Engineer: The target is ribosomal protein L36 from Synechococcus elongatus.

Target sequence: MSRSEQLQQLILSYYREDADLAAQLAALRYCQISRFWFVLRINCPHASIADRLAAVLPQLRTPIAELRLARHIKLRSPGQRAQLFPVQVPQLDSSSLKGSDRRPE

Starting nanobody: QLQLVETGGGLVKPGGSLRLSCVVSGFTYDDADDAWVRQAPGKELEWVSKISDDGDYIYYEDSVKGRFTISTDNAKNTLYLQMSSLKPEDTAVYYCVRLVYGIIMRTYWGQGTQVTVSS

In silico complex, binder last:
């Protein structure tokens, strides 16, 4: 099982007892998922898939926060500007930022 | 207990080259990402370069692009930073850092190695 499939299963299994929430996130199965320095990257094949996931961002955030998978979500699709979302807004870490004024963690 | 040890720092003239190494010892649980971070005297920490454990994602700070190359040797559990065309502005303590994605994401830091670029 690929790392992308493992992350998909981990996120989707959070809602396996809730058919409505599971259906809202089912589009995730079409995406490639990876992590890089506190960022969960979700590469979607179409803008419509990315838009569907963005529309249910709170439901997507919850398993990522509870399972501590990342501090940011980067949602991408061909022909669309990448969207970067914090997972826990009040305590957001700036690990993806650069320059002399940013601290690594 | 994970430990990171940097080596390869020293004094070098402008335009010279150095290769930093970071040997990682201890347990390896899950996926990890590696980075080099530096701190010049009296300045804040800054990212130099980041790399994923499979090598698919690499990041360089703008001031080092084209001059520095990050790499890993998984057989030796070692992270490298090849530095060329060194400038006095590159003078800093260089740290290797590993992010481990286990049950709780955790960063581990080496003790640092001094790089001094001076005529």
């Amino acid at each position: 099982m690929s790392r992308s499939e493992q992350l998909q299963q981990l996120i989707l299994s959070y809602y396996r007892e809730d058919a409505d929430l599971a259906a809202q996130l089912a589009a995730l199965r079409y995406c490639q998922i990876s992590r890089f320095w506190f960022v969960l990257r979700i590469n979607c094949p179409h803008a419509s898939i990315a838009d569907r996931l963005a529309a249910v961002l709170p439901q997507l955030r919850t398993p990522i926060a509870e399972l501590r998978l990342a501090r940011h979500i980067k949602l991408r699709s061909p022909g669309q500007r990448a969207q970067l979302f914090p997972v826990q807004v009040p305590q957001l870490d700036s690990s993806s930022l650069k320059g002399s004024d940013r601290r690594p963690e | 207990q994970l430990q990171l040890v940097e080596t390869g720092g020293g004094l070098v003239k402008p335009g010279g080259s150095l290769r930093l190494s970071c040997v990682v010892s201890g347990f390896t649980y899950d996926d990890a990402d590696d980075a080099w971070v530096r701190q010049a005297p009296g300045k804040e920490l800054e990212w130099v370069s980041k790399i994923s454990d499979d090598g698919d994602y690499i990041y360089y700070e703008d001031s080092v692009k084209g001059r520095f190359t990050i790499s890993t040797d998984n057989a030796k559990n070692t992270l490298y930073l090849q530095m060329s065309s060194l400038k006095p502005e590159d003078t800093a303590v260089y740290y290797c850092v590993r992010l481990v994605y286990g049950i709780i994401m955790r960063t581990y830091w080496g003790q640092g190695t001094q790089v001094t670029v001076s005529s």

All structures and outcomes here are computed, so "better" and "poorer" describe predicted interface quality, with no experiment behind them.

How does the first round, p.Asp33Met + p.Leu99Ile, turn out?

Analyst: It gives a far poorer predicted binder, so the start remains the incumbent. There, binder Asp33 in CDR1 lies against target Phe36 and Trp37 and hydrogen-bonds to the Trp37 backbone, while binder Leu99 in CDR3 rests on target Trp37 and Phe38. The variant cannot be placed reliably. Methionine lacks the carboxylate and isoleucine branches closer to the backbone, so either mutation could be responsible.

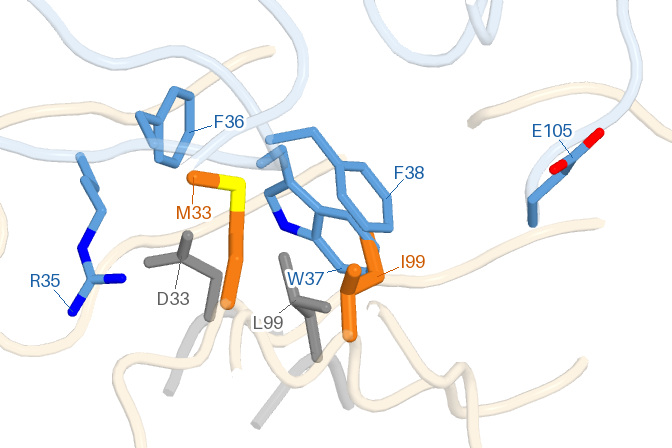
The p.Asp33Met + p.Leu99Ile variant is laid onto the earlier pose near target Phe36, Trp37 and Phe38, with old side chains gray, new ones orange and target residues blue. Throughout, dashed lines are the polar contacts of just the one model drawn; the text counts only contacts that most of the models share.

Engineer: What about p.Tyr57Thr + p.Val97Ala?

Analyst: That is a far poorer predicted binder than the incumbent, and it is dropped. Binder Tyr57 in CDR2 hydrogen-bonds to target Ser34 and leans on target Phe36 and Arg41, and binder Val97 in CDR3 meets target Trp37. With both shortened, no trustworthy pose emerges. Lost packing around the target's aromatic rings is plausible, but the two effects cannot be separated.

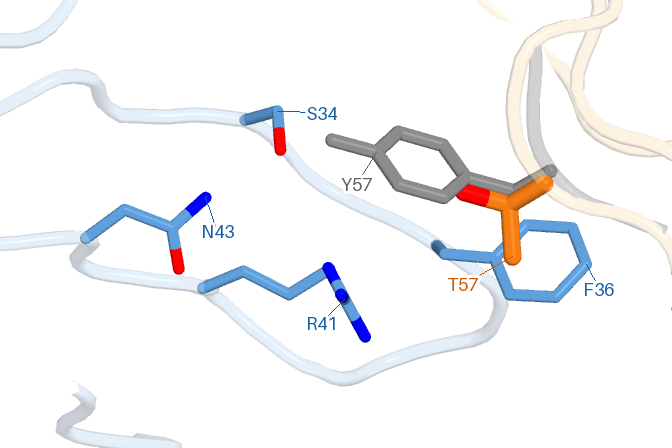
The p.Tyr57Thr site is shown near target Ser34, Phe36 and Arg41, with the variant laid onto the earlier pose.

Engineer: What does p.Ile104Gly do?

Analyst: It makes a comparable predicted binder, and the incumbent stays. Binder position 104 in CDR3 only grazes target Arg68, whether it is isoleucine or glycine. The pose moves, with binder Asp31 gaining a salt bridge to target Arg35 and binder Thr107 leaving target Phe38. The isoleucine side chain appears dispensable.

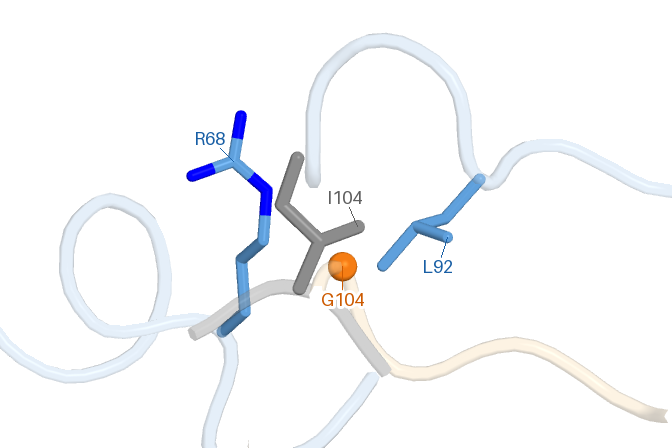
The p.Ile104Gly site is shown with target Arg68 and Leu92, the old binder laid onto the new pose.

Engineer: And p.Tyr57Asp + p.Ile104Gly?

Analyst: This is a better predicted binder, and both mutations pass into the new incumbent. Binder Asp57 gives up the tyrosine's hydrogen bond to target Ser34 but stays against target Phe36, and it forms a salt bridge with target Arg41, which the ring only rested on. Binder Gly104 has no stable contact. Since the glycine alone changes little, the gain probably comes from placing a negative charge beside that arginine.

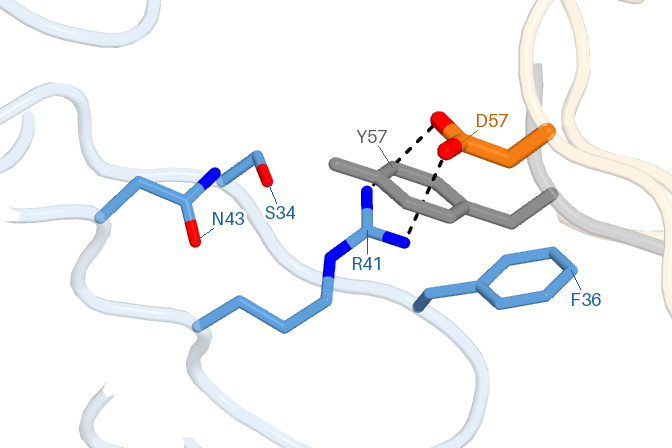
The p.Tyr57Asp mutation is shown beside target Ser34, Phe36 and Arg41.

Engineer: How does p.Met105Gln fare?

Analyst: The result is a poorer predicted binder, so methionine stays. Binder Met105 in CDR3 nestles against target Phe38, Leu69 and Ala70, a nonpolar patch. Glutamine instead hydrogen-bonds to the backbone of target Arg68 and Leu69. An amide must shed water to make such bonds, and they apparently do not repay the lost hydrophobic contact.

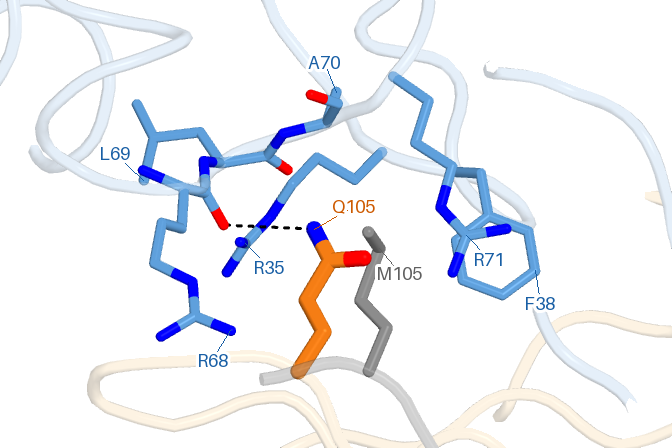
The p.Met105Gln mutation is shown among target Phe38, Arg68, Leu69 and Ala70.

Engineer: What comes of p.Asp34Ile + p.Val97Asn?

Analyst: A far poorer predicted binder, and neither mutation is kept. In the incumbent, binder Asp34 hydrogen-bonds through its backbone to target Trp37, and binder Val97 sits against the same tryptophan. The variant has no dependable placement. Isoleucine might disturb the local backbone, or asparagine might be too polar beside the ring, but this round cannot say which.

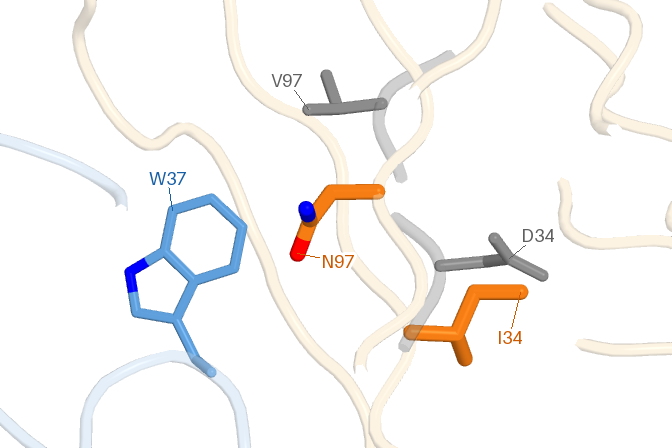
The p.Asp34Ile + p.Val97Asn mutations are shown with target Trp37.

Engineer: What happens with p.Met105Ile?

Analyst: The variant is a far poorer predicted binder and is set aside. Where binder Met105 reaches target Phe38, Leu69 and Ala70, isoleucine leaves no convincing pose to inspect. Hydrophobicity alone evidently falls short. Taken with the glutamine result, this suggests the patch needs a side chain that is long and flexible as well as nonpolar.

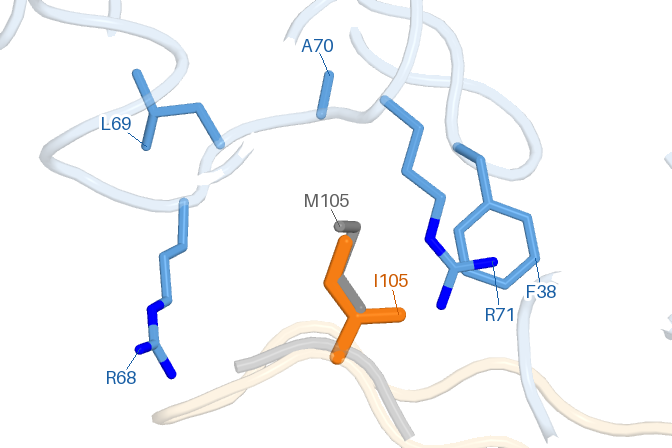
The p.Met105Ile variant is laid onto the earlier pose near target Phe38, Leu69 and Ala70.

Engineer: How about p.Lys50Ser + p.Thr107Leu?

Analyst: That pair makes a poorer predicted binder, and the incumbent holds. Binder Lys50 in CDR2 lies along target Phe36 and Trp37, which serine scarcely reaches. Binder position 107 in CDR3 trades target Phe38 for target Leu97. As the pose changes, binder Asp31 gains a salt bridge to target Arg35 and binder Tyr101 settles against target Trp37, but binder Asp34 loses its backbone hydrogen bond to that tryptophan. Either mutation could contribute by uncovering part of the aromatic cluster.

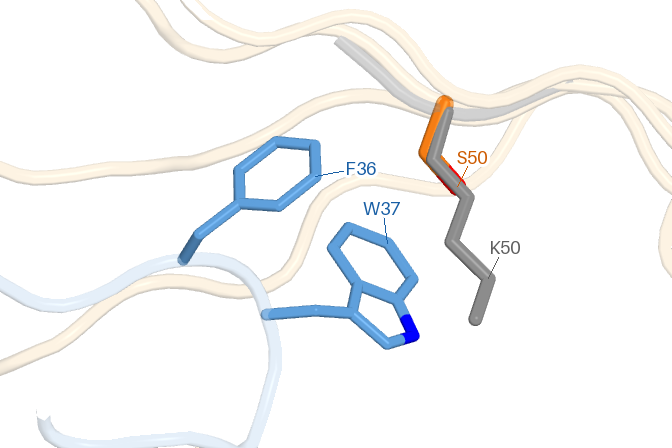
The p.Lys50Ser site is shown with target Phe36 and Trp37, the old binder laid onto the new pose.

Engineer: What is the outcome of p.Val97Thr?

Analyst: It is a better predicted binder and becomes the incumbent. Binder Thr97 touches target Trp37 just as valine does, so the contacts do not explain the gain. Threonine keeps valine's size and branching while replacing a methyl with a hydroxyl. That shape may matter, although alanine and asparagine appear here only alongside other mutations.

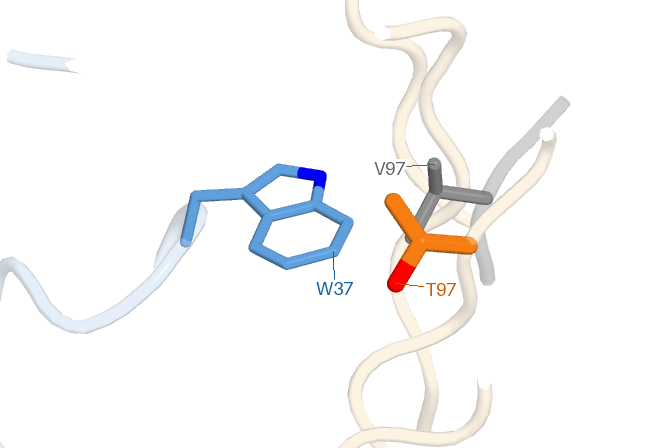
The p.Val97Thr mutation is shown next to target Trp37.

Engineer: And p.Ala32Tyr?

Analyst: This one is a far better predicted binder, and it takes over as the incumbent. Neither alanine nor tyrosine at binder position 32 in CDR1 makes lasting contact with the target. Its neighbours do change: binder Asp30 gains a backbone hydrogen bond to target Arg3, and binder Asp31 gains a salt bridge to target Arg35. The larger side chain may steady the loop in a shape that presents those residues well, though that is an inference.

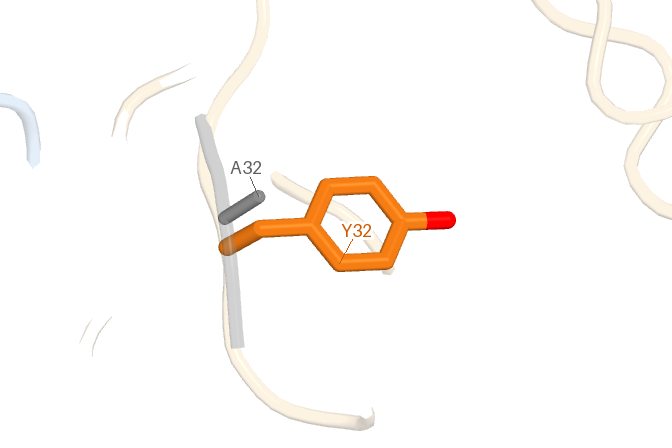
The p.Ala32Tyr mutation is shown with no target residue close enough to draw.

Engineer: Where does p.Tyr101Phe land?

Analyst: It is a far poorer predicted binder, so tyrosine is retained. Binder Tyr101 in CDR3 lies against target Arg35 and hydrogen-bonds to the backbone of target Trp37. Phenylalanine preserves the arginine contact, but the hydrogen bond disappears and the binder shifts. The two residues differ only by a hydroxyl, which suggests that this bond anchors the pose.

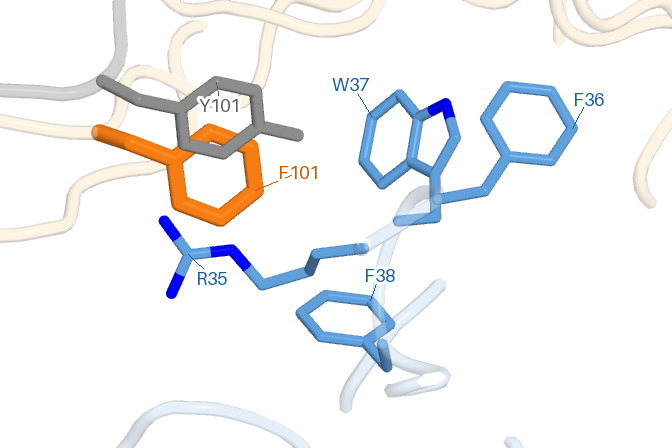
The p.Tyr101Phe mutation is shown with target Arg35, Phe36, Trp37 and Phe38.

Engineer: What does p.Arg98Leu give?

Analyst: A poorer predicted binder, which leaves the incumbent in place. Arginine and leucine at binder position 98 in CDR3 both merely brush target Trp37, so direct contacts do not account for the decline. The arginine may help support the nanobody's own loop structure.

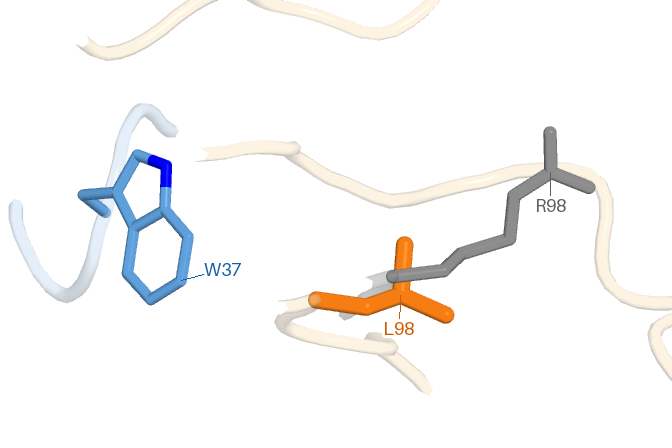
The p.Arg98Leu mutation is shown near target Trp37.

Engineer: How does p.Asp33Arg compare?

Analyst: It is a far poorer predicted binder and is not carried forward. Binder Asp33 fits against target Phe36 and Trp37 and bonds to the latter's backbone, whereas the arginine variant finds no credible pose. A short hydrogen-bond acceptor becomes a long, positively charged donor near target Arg35 and Arg41. Crowding, repulsion and loss of the bond could all play a part.

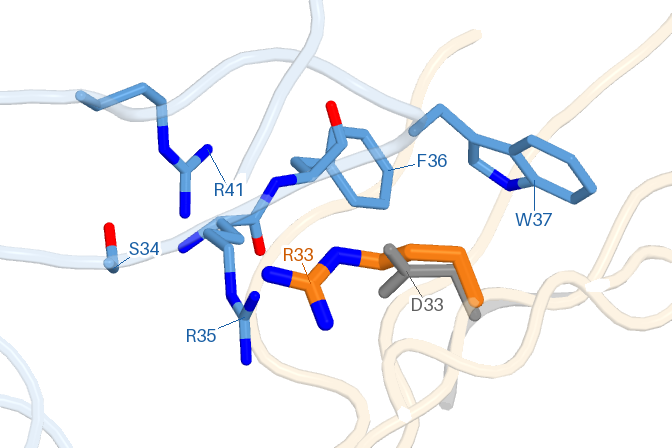
The p.Asp33Arg variant is laid onto the earlier pose near target Arg35, Phe36, Trp37 and Arg41.

Engineer: What about p.Lys50Val?

Analyst: Valine makes this a far poorer predicted binder, so lysine stays. Both residues contact target Phe36 and Trp37, and the differences lie elsewhere. Binder Gly104 and Met105 gain backbone-to-backbone hydrogen bonds with target Leu67 and Arg68, respectively. Meanwhile, binder Asp30 and Asp34 lose their backbone hydrogen bonds to target Arg3 and Trp37, and binder Asp31 loses its salt bridge to target Arg35. The Asp34 bond also vanishes in the variant carrying serine here, so lysine may help keep CDR1 seated.

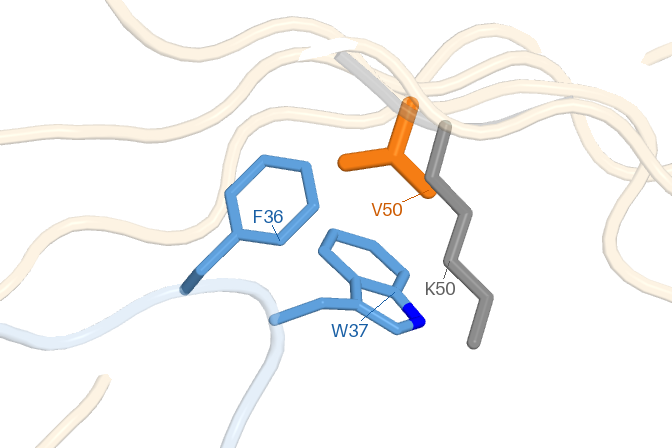
The p.Lys50Val mutation is shown beside target Phe36 and Trp37.

Engineer: How does p.Asp31Tyr turn out?

Analyst: It yields a poorer predicted binder, and the incumbent is unchanged. Binder Asp31 rests against target Arg3 and forms salt bridges with it and with target Arg35. Tyrosine still touches Arg3 but has no charge to pair with either arginine, which is the likely cost.

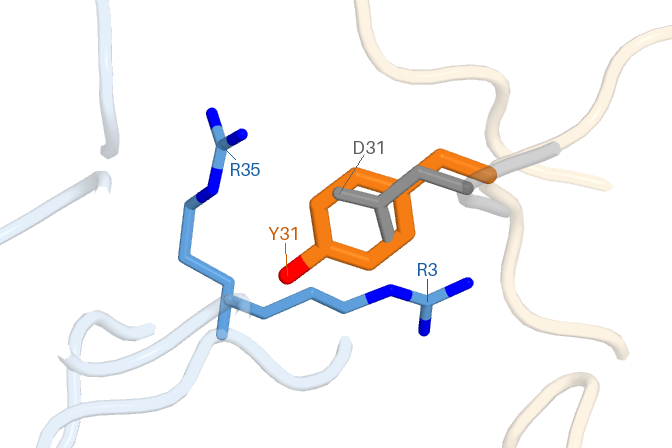
The p.Asp31Tyr mutation is shown with target Arg3 and Arg35.

Engineer: And p.Tyr59Glu + p.Leu99Ile?

Analyst: Together they make a far poorer predicted binder, and neither is adopted. Binder Tyr59 in CDR2 only skims target Phe36, while binder Leu99 sits against target Trp37 and Phe38. The variant's placement is too uncertain to read. Both rounds containing isoleucine at position 99 end this way, which casts suspicion on it, but neither isolates it.

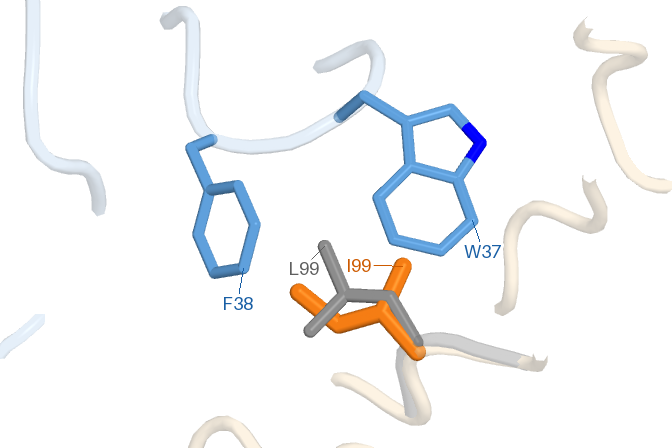
The p.Leu99Ile site is shown near target Trp37 and Phe38, with the variant laid onto the earlier pose.

Engineer: Which design ranks highest overall?

Analyst: The one carrying p.Ala32Tyr + p.Tyr57Asp + p.Val97Thr + p.Ile104Gly. It is a far better predicted binder than the start, and its interface is modelled with confidence.

Its sequence: QLQLVETGGGLVKPGGSLRLSCVVSGFTYDDYDDAWVRQAPGKELEWVSKISDDGDDIYYEDSVKGRFTISTDNAKNTLYLQMSSLKPEDTAVYYCTRLVYGIGMRTYWGQGTQVTVSS

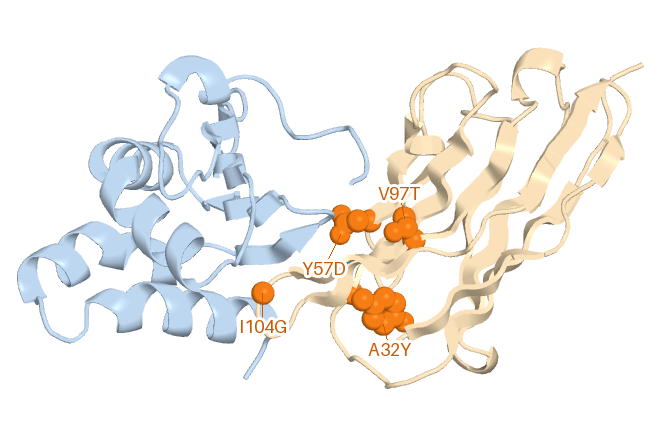
The whole final complex is shown with the target pale blue, the binder pale orange and the side chains that differ from the start as orange spheres.

Engineer: What does this target want from a binder?

Analyst: The predictions favor a close fit around target Phe36, Trp37 and Phe38. On the binder, that comes from Ala35, Trp47, Ser52, a long lysine at 50, a small branched threonine at 97 and leucine at 99. A flexible, nonpolar methionine at 105 extends the fit to target Leu69 and Ala70. The side chains of binder Asp33 and Tyr101 hydrogen-bond to the target Trp37 backbone, and binder Asp34 uses its own backbone to bond with that residue.

Around this core, the predictions favor acidic binder residues facing target arginines: Asp31 with Arg3 and Arg35, Asp53 with Arg3, and Asp57 with Arg41. They also favor tyrosine at binder position 32, apparently for indirect support, while position 104 needs no side chain. Binder framework residues Val37, Leu45, Trp47 and Trp109 meet target Pro104, though no round varies them.

The predictions disfavor removing the binder's charge at 31, putting arginine at 33, dropping the hydroxyl at 101, shortening Lys50, exchanging Arg98 for leucine, or making position 105 polar or branched near the backbone.